# A helical minibinder against a Flavobacterium DUF4406 protein

The starting design, an 83-residue minibinder, sat with its first and fourth helices against a DUF4406 domain-containing protein from Flavobacterium. All structures and binding changes described here are computational predictions, not experimental observations.

Target sequence: MSIKKIYIAGKVTGLPPQEVKDKFSTAQATIEKLGFEAVNPIEVVKDFDIPWDVAMRKCIKALADCDAILVLDDWNDSKVAKIEIRLAIVLELEIFYNKPDFMPVVDPNNKHYFII

Starting design: MSREERVIQEIREYMENNPIVQRAMEGLSERDKRAIERVFESGNPVAILKLHLAFSYMSRSKGTPEERREFLRAVRETVAPYL

Backbone model:
Amino acid sequence: MSIKKIYIAGKVTGLPPQEVKDKFSTAQATIEKLGFEAVNPIEVVKDFDIPWDVAMRKCIKALADCDAILVLDDWNDSKVAKIEIRLAIVLELEIFYNKPDFMPVVDPNNKHYFII
Amino acid sequence: MSREERVIQEIREYMENNPIVQRAMEGLSERDKRAIERVFESGNPVAILKLHLAFSYMSRSKGTPEERREFLRAVRETVAPYL
């Protein structure tokens, strides 16, 4: 399968807005330098004052259009990132990890999807 | 310089300037190091991305034995087709 579009997943809530923007932009820059299209959820949502379900729907639509997901270091501290990783596994997207985590666990009690 | 070559240069800068990365690289054989160069020569963007992720992680790590082992595994898995 050819990889063209890569979605970036990581923690947003509870972090300073500029740190979030810089973190996602840094990952995006690396992806784009290698010729991939980056899908940055900060740019997808843009307005974080919108209802959570509206923002989440936008992100799910964008993720479903991707070939891969890039998982940032702090994914395990993010409810949204965990959901996005689980969806990426169900959709059989390629999964890249910023931090070597060979068993990305969305739910500690259900590990058989995430032992790869 | 192509954009791809800029990513490769970032990896080389970790190798040349980061003591934690340098210590971790002592665990790579000469064959492993040659395979890294073949990845760079190939221009394969997936392989280069995987190397960048591994080196970037190691560069910001504490450099523990566990972190070094994870780095070595990630690098070896990435370069295996180029051995």

Binder helix 1 lay along target K33 and L34, with a salt bridge from binder E10 to K33. Helix 4 laid P45, V46, I48, L49, K50 and L53 across a hydrophobic surface formed by target L34, F36, L70 and F96. Farther along, binder Y57 and R60 reached the target loops carrying D73 and N98 to P100.

Every substitution below is in the binder. Each design was made from, and compared with, the best one so far, called the reference.

## The hydrophobic surface and its surroundings

R3→K + E4→D + E10→Y + V46→I was predicted to be severely damaging. In the reference, binder R3, E4 and E10 all engaged target K33, while binder V46 rested on target F36 and F96. The variant could not be placed reliably. Tyrosine cannot keep the salt bridge, but no single substitution could be blamed.

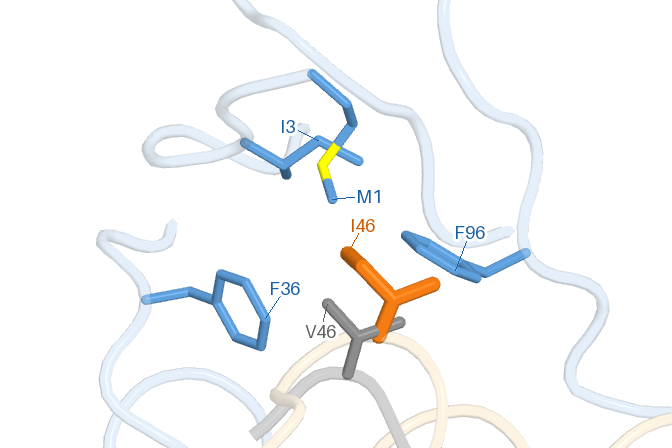
V46→I near target I3, F36 and F96, with the old side chain gray, the new one orange and target residues blue. In every panel, a dashed line is a polar contact in that particular model; the text counts only contacts that most of the models share.

R73→K was predicted to be tolerated, with essentially no change, and the reference stayed. Neither side chain made steady contact from this helix 5 position, and the positive charge was conserved.

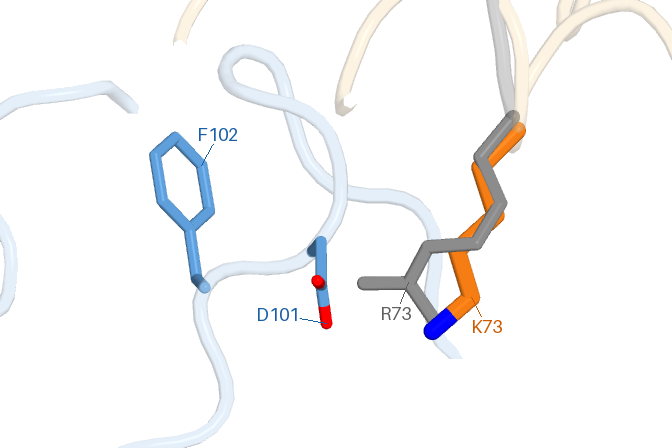
R73→K with target D101 and F102.

V46→L alone was predicted to be severely damaging. Valine had fitted against target F36 and F96, whereas leucine gave no dependable binding mode. Both are hydrophobic, so leucine's extra length or different branching probably suited the space beside these rings poorly.

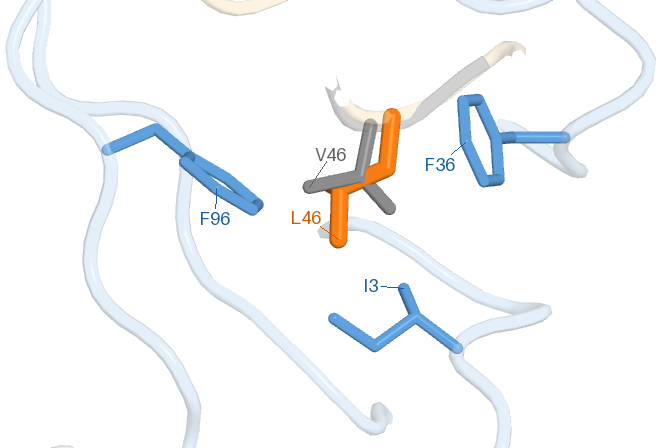
V46→L beside target I3, F36 and F96.

## Around the target helix from T30 to L34

R6→M was predicted to be advantageous, and this design became the reference. Arginine had made no lasting contact, but methionine lay against target K33. A flexible, uncharged side chain can cover a lysine's hydrocarbon stem without repelling its tip, which may explain the gain. Elsewhere, binder L49 reached target L70, and binder Y57 exchanged target K99 for D73 and N98.

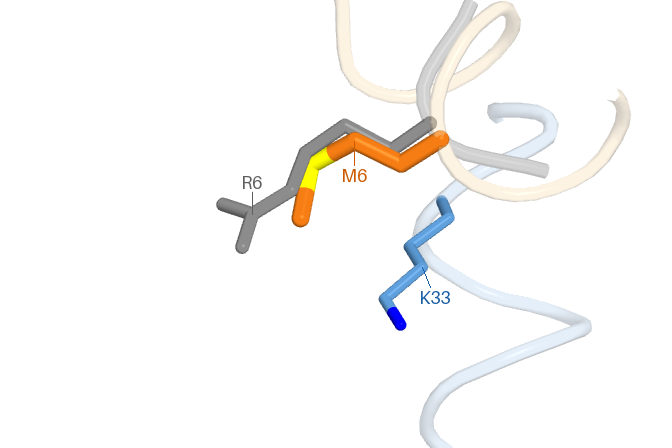
R6→M beside target K33.

The same exchange a turn earlier, R3→M, was predicted to be highly damaging. Arginine had leaned on target K33, and the variant had no well-defined placement. That contact does not explain why methionine fared so poorly here.

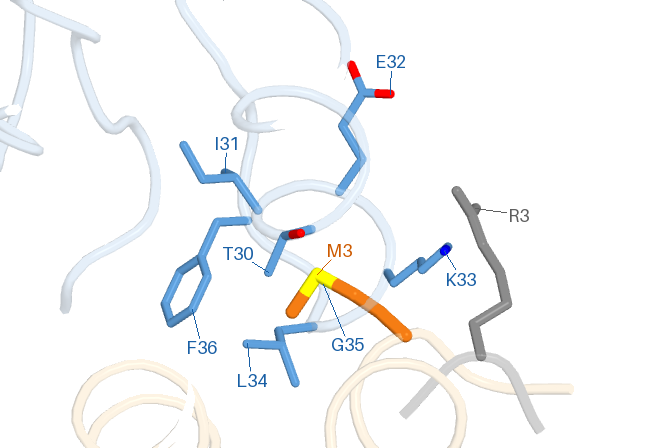
R3→M laid onto the earlier design's pose, along target T30 to F36.

For H52→N, too, the prediction was severely damaging. Histidine had rested against target T30 from helix 4, and the complex became uncertain without it. The smaller asparagine amide may have been unable to replace the ring's packing surface.

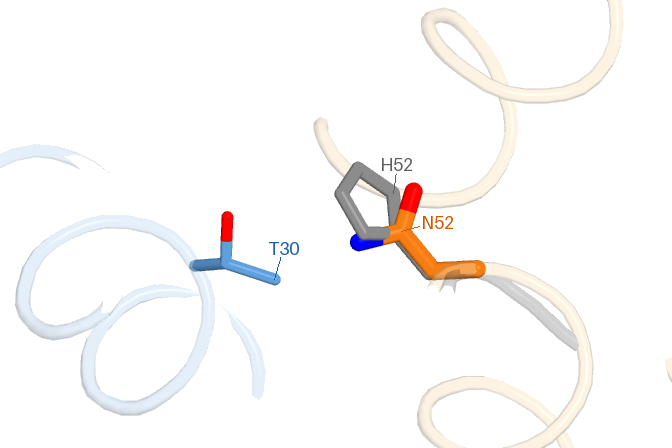
H52→N overlaid on the earlier pose, with target T30.

V7→W was predicted to be strongly damaging. Valine had nestled among target T30, K33 and L34. No reliable arrangement emerged with tryptophan, whose indole was probably too bulky for this close meeting of helices.

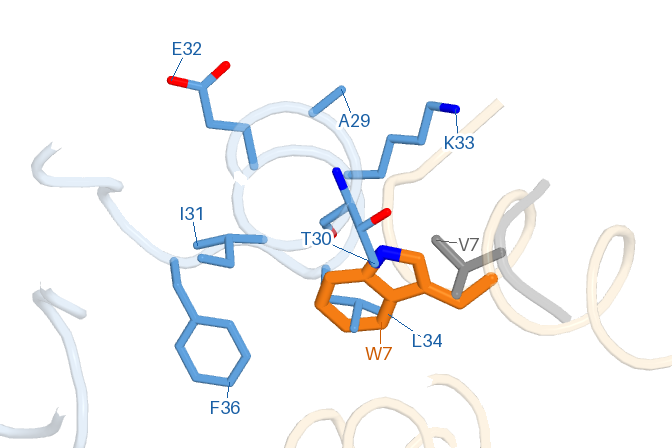
V7→W superimposed on the earlier pose, near target T30, K33 and L34.

The combination I48→V + L49→F + Y57→L + R60→L was predicted to be very damaging. Binder I48 had touched target L34, and binder L49 had spanned target L34, L70 and F96. Binder Y57 had met target D73 and N98, while binder R60 paired with D73. Reshaping the hydrophobic contacts and removing the salt bridge could each have contributed, but the variant's placement was too uncertain to interpret.

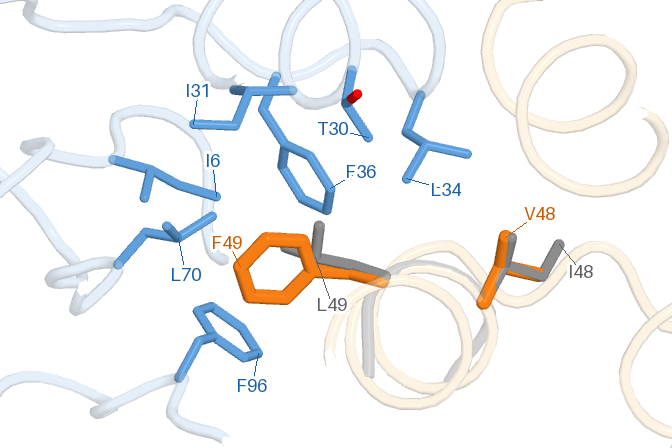
L49→F + I48→V laid onto the earlier pose, with target L34, F36, L70 and F96.

R3→G was predicted to be advantageous and joined M6 in the reference. Glycine only grazed target K33, so arginine's packing there was apparently dispensable. Binder Y57 regained target K99, and binder L49 lost target L70. Removing the side chain may have let helix 1 settle more comfortably, although the contacts do not explain why arginine ranked so far above methionine.

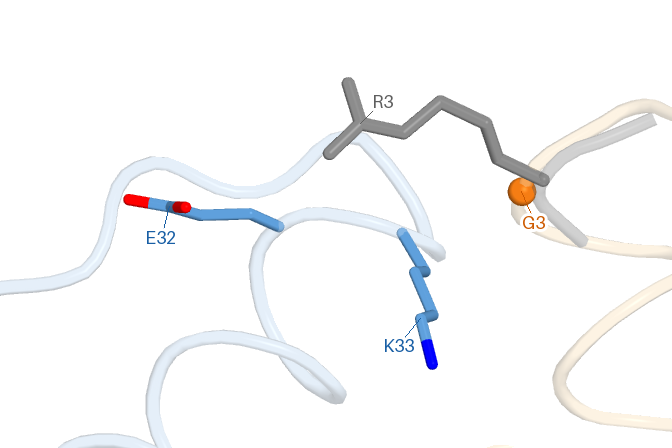
R3→G beside target E32 and K33.

## Across the interface to the target loops

E4→P + M6→I + L53→H + R60→E was predicted to be severely damaging. Binder E4 had shared a backbone hydrogen bond with target K33, which binder M6 also touched, and binder L53 had covered target L70, F96 and N98. No trustworthy complex resulted. Proline can distort a helix, histidine adds polarity, and glutamate at position 60 would face the like charge of target D73, so several causes were plausible.

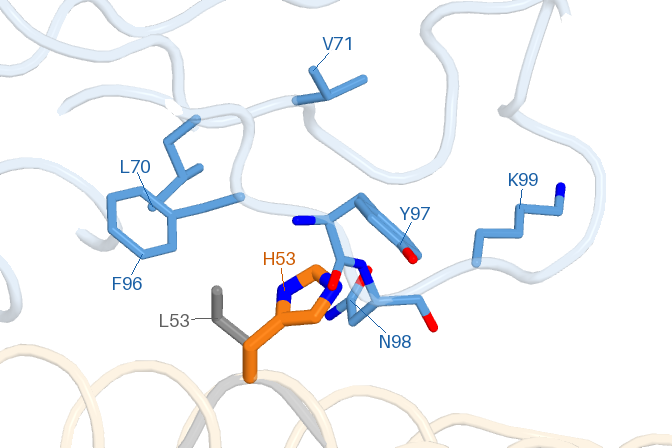
L53→H overlaid on the earlier pose, with target L70, F96 and N98.

E70→M was predicted to be tolerated, ranking about level with the reference, and was not kept. Glutamate had touched target P100 from helix 5. Methionine reached target D101 as well, but the wider contact brought no evident benefit.

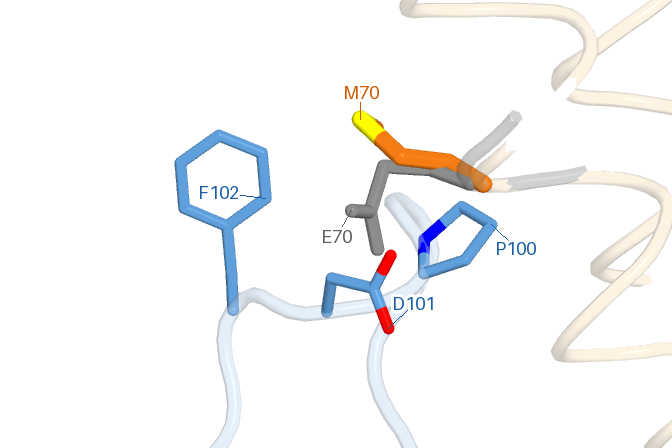
E70→M near target P100, D101 and F102.

The design with E4→R + E10→S + L49→V + R60→G received a strongly damaging prediction. It lacked the side chains that had formed salt bridges with target K33 and D73, and it shortened the one lying on target L34 and F96. Its binding mode was unresolved, and the effects could not be separated.

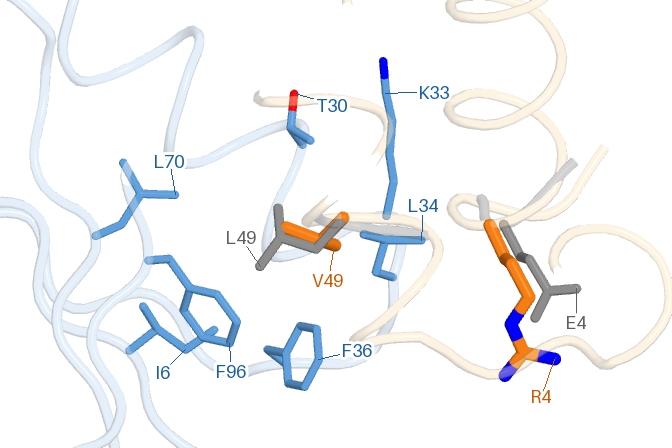
L49→V + E4→R superimposed on the earlier pose, with target K33, L34, L70 and F96.

G3→P + L53→K + A54→E + E70→I was likewise predicted to be highly damaging. In the reference, binder G3 had skimmed target K33, binder A54 had no steady partner, and binder E70 had met target P100. The variant could not be positioned with confidence. Replacing binder L53 with a charge beside target L70 and F96 was one possible cause, though it was not isolated.

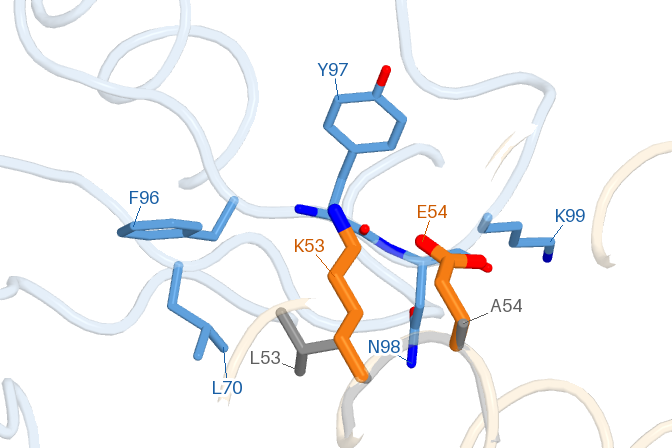
L53→K + A54→E laid onto the earlier pose, near target L70, F96 and N98.

S56→N + Y57→W + E70→M + L72→V was predicted to be advantageous, and all four substitutions entered the reference. Tryptophan covered target N98, K99 and P100, as tyrosine had, but with a broader ring. Binder M70 touched target K99 in addition to P100, binder N56 newly brushed target N98, and position 72 remained without steady contact. Binder R60 gained a hydrogen bond to target N98 and binder A74 reached target P100, while binder L53 lost target F96.

Closer packing around the loop may account for the gain. No single substitution can be credited, and E70→M alone had been neutral.

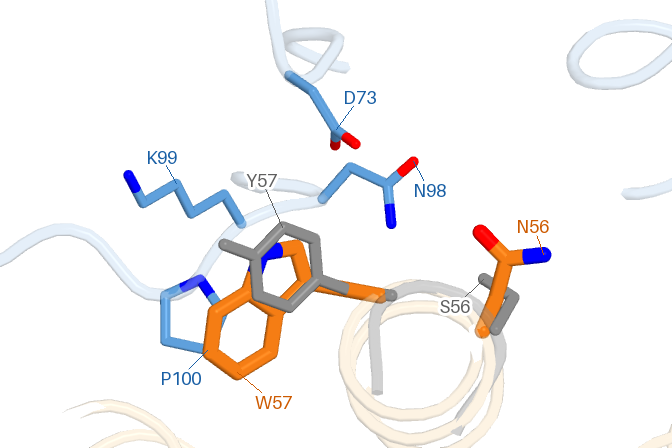
Y57→W + S56→N with target D73, N98, K99 and P100.

R73→H was predicted to be tolerated, with no appreciable change, so the reference stood. By now binder R73 lay against target F102. Histidine gave up that contact, suggesting that it contributed little.

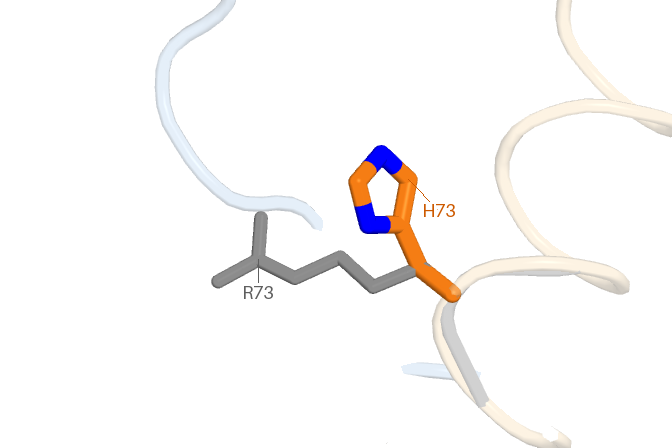
R73→H with the old binder laid onto the new pose and no target residue near enough to draw.

R60→Q was predicted to be damaging. Arginine had formed a salt bridge with target D73 and a hydrogen bond with target N98. Glutamine scarcely reached D73, and a backbone hydrogen bond between binder L53 and target N98 also disappeared. A shorter, neutral side chain apparently could not replace arginine's charge and reach.

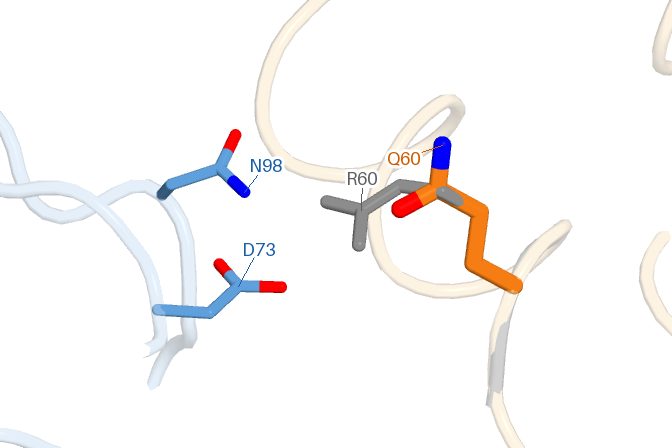
R60→Q beside target D73 and N98.

## The interface as a whole

The best design carried R3→G + R6→M + S56→N + Y57→W + E70→M + L72→V. It ranked far above the start, and its interface was predicted with confidence.

Final design: MSGEEMVIQEIREYMENNPIVQRAMEGLSERDKRAIERVFESGNPVAILKLHLAFNWMSRSKGTPEERRMFVRAVRETVAPYL

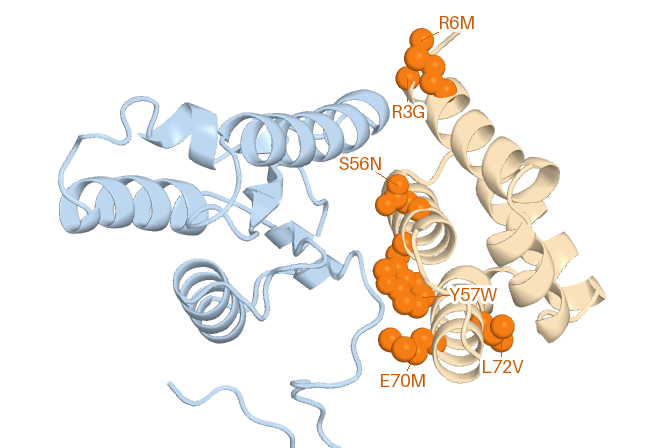
The whole final complex, with the target pale blue, the binder pale orange and side chains that differ from the start as orange spheres.

Along the target helix bearing T30, K33 and L34, the predictions favored a binder with compact V7, uncharged M6 and the ring of H52, and with glycine at position 3. The best design also kept binder E4 and E10 bonded to target K33, although neither was varied alone.

On the hydrophobic surface, they favored valine at binder position 46 and, on the weaker evidence of combined substitutions, aliphatic I48, L49 and L53. At the loops, they favored binder R60 opposite target D73 and, as part of a group, binder W57 and M70 against target K99 and P100. Binder position 73 was permissive.

The changes to avoid, by these predictions, were extra bulk at binder positions 7 and 46, methionine at 3, asparagine at 52 and loss of the long, positive side chain at 60.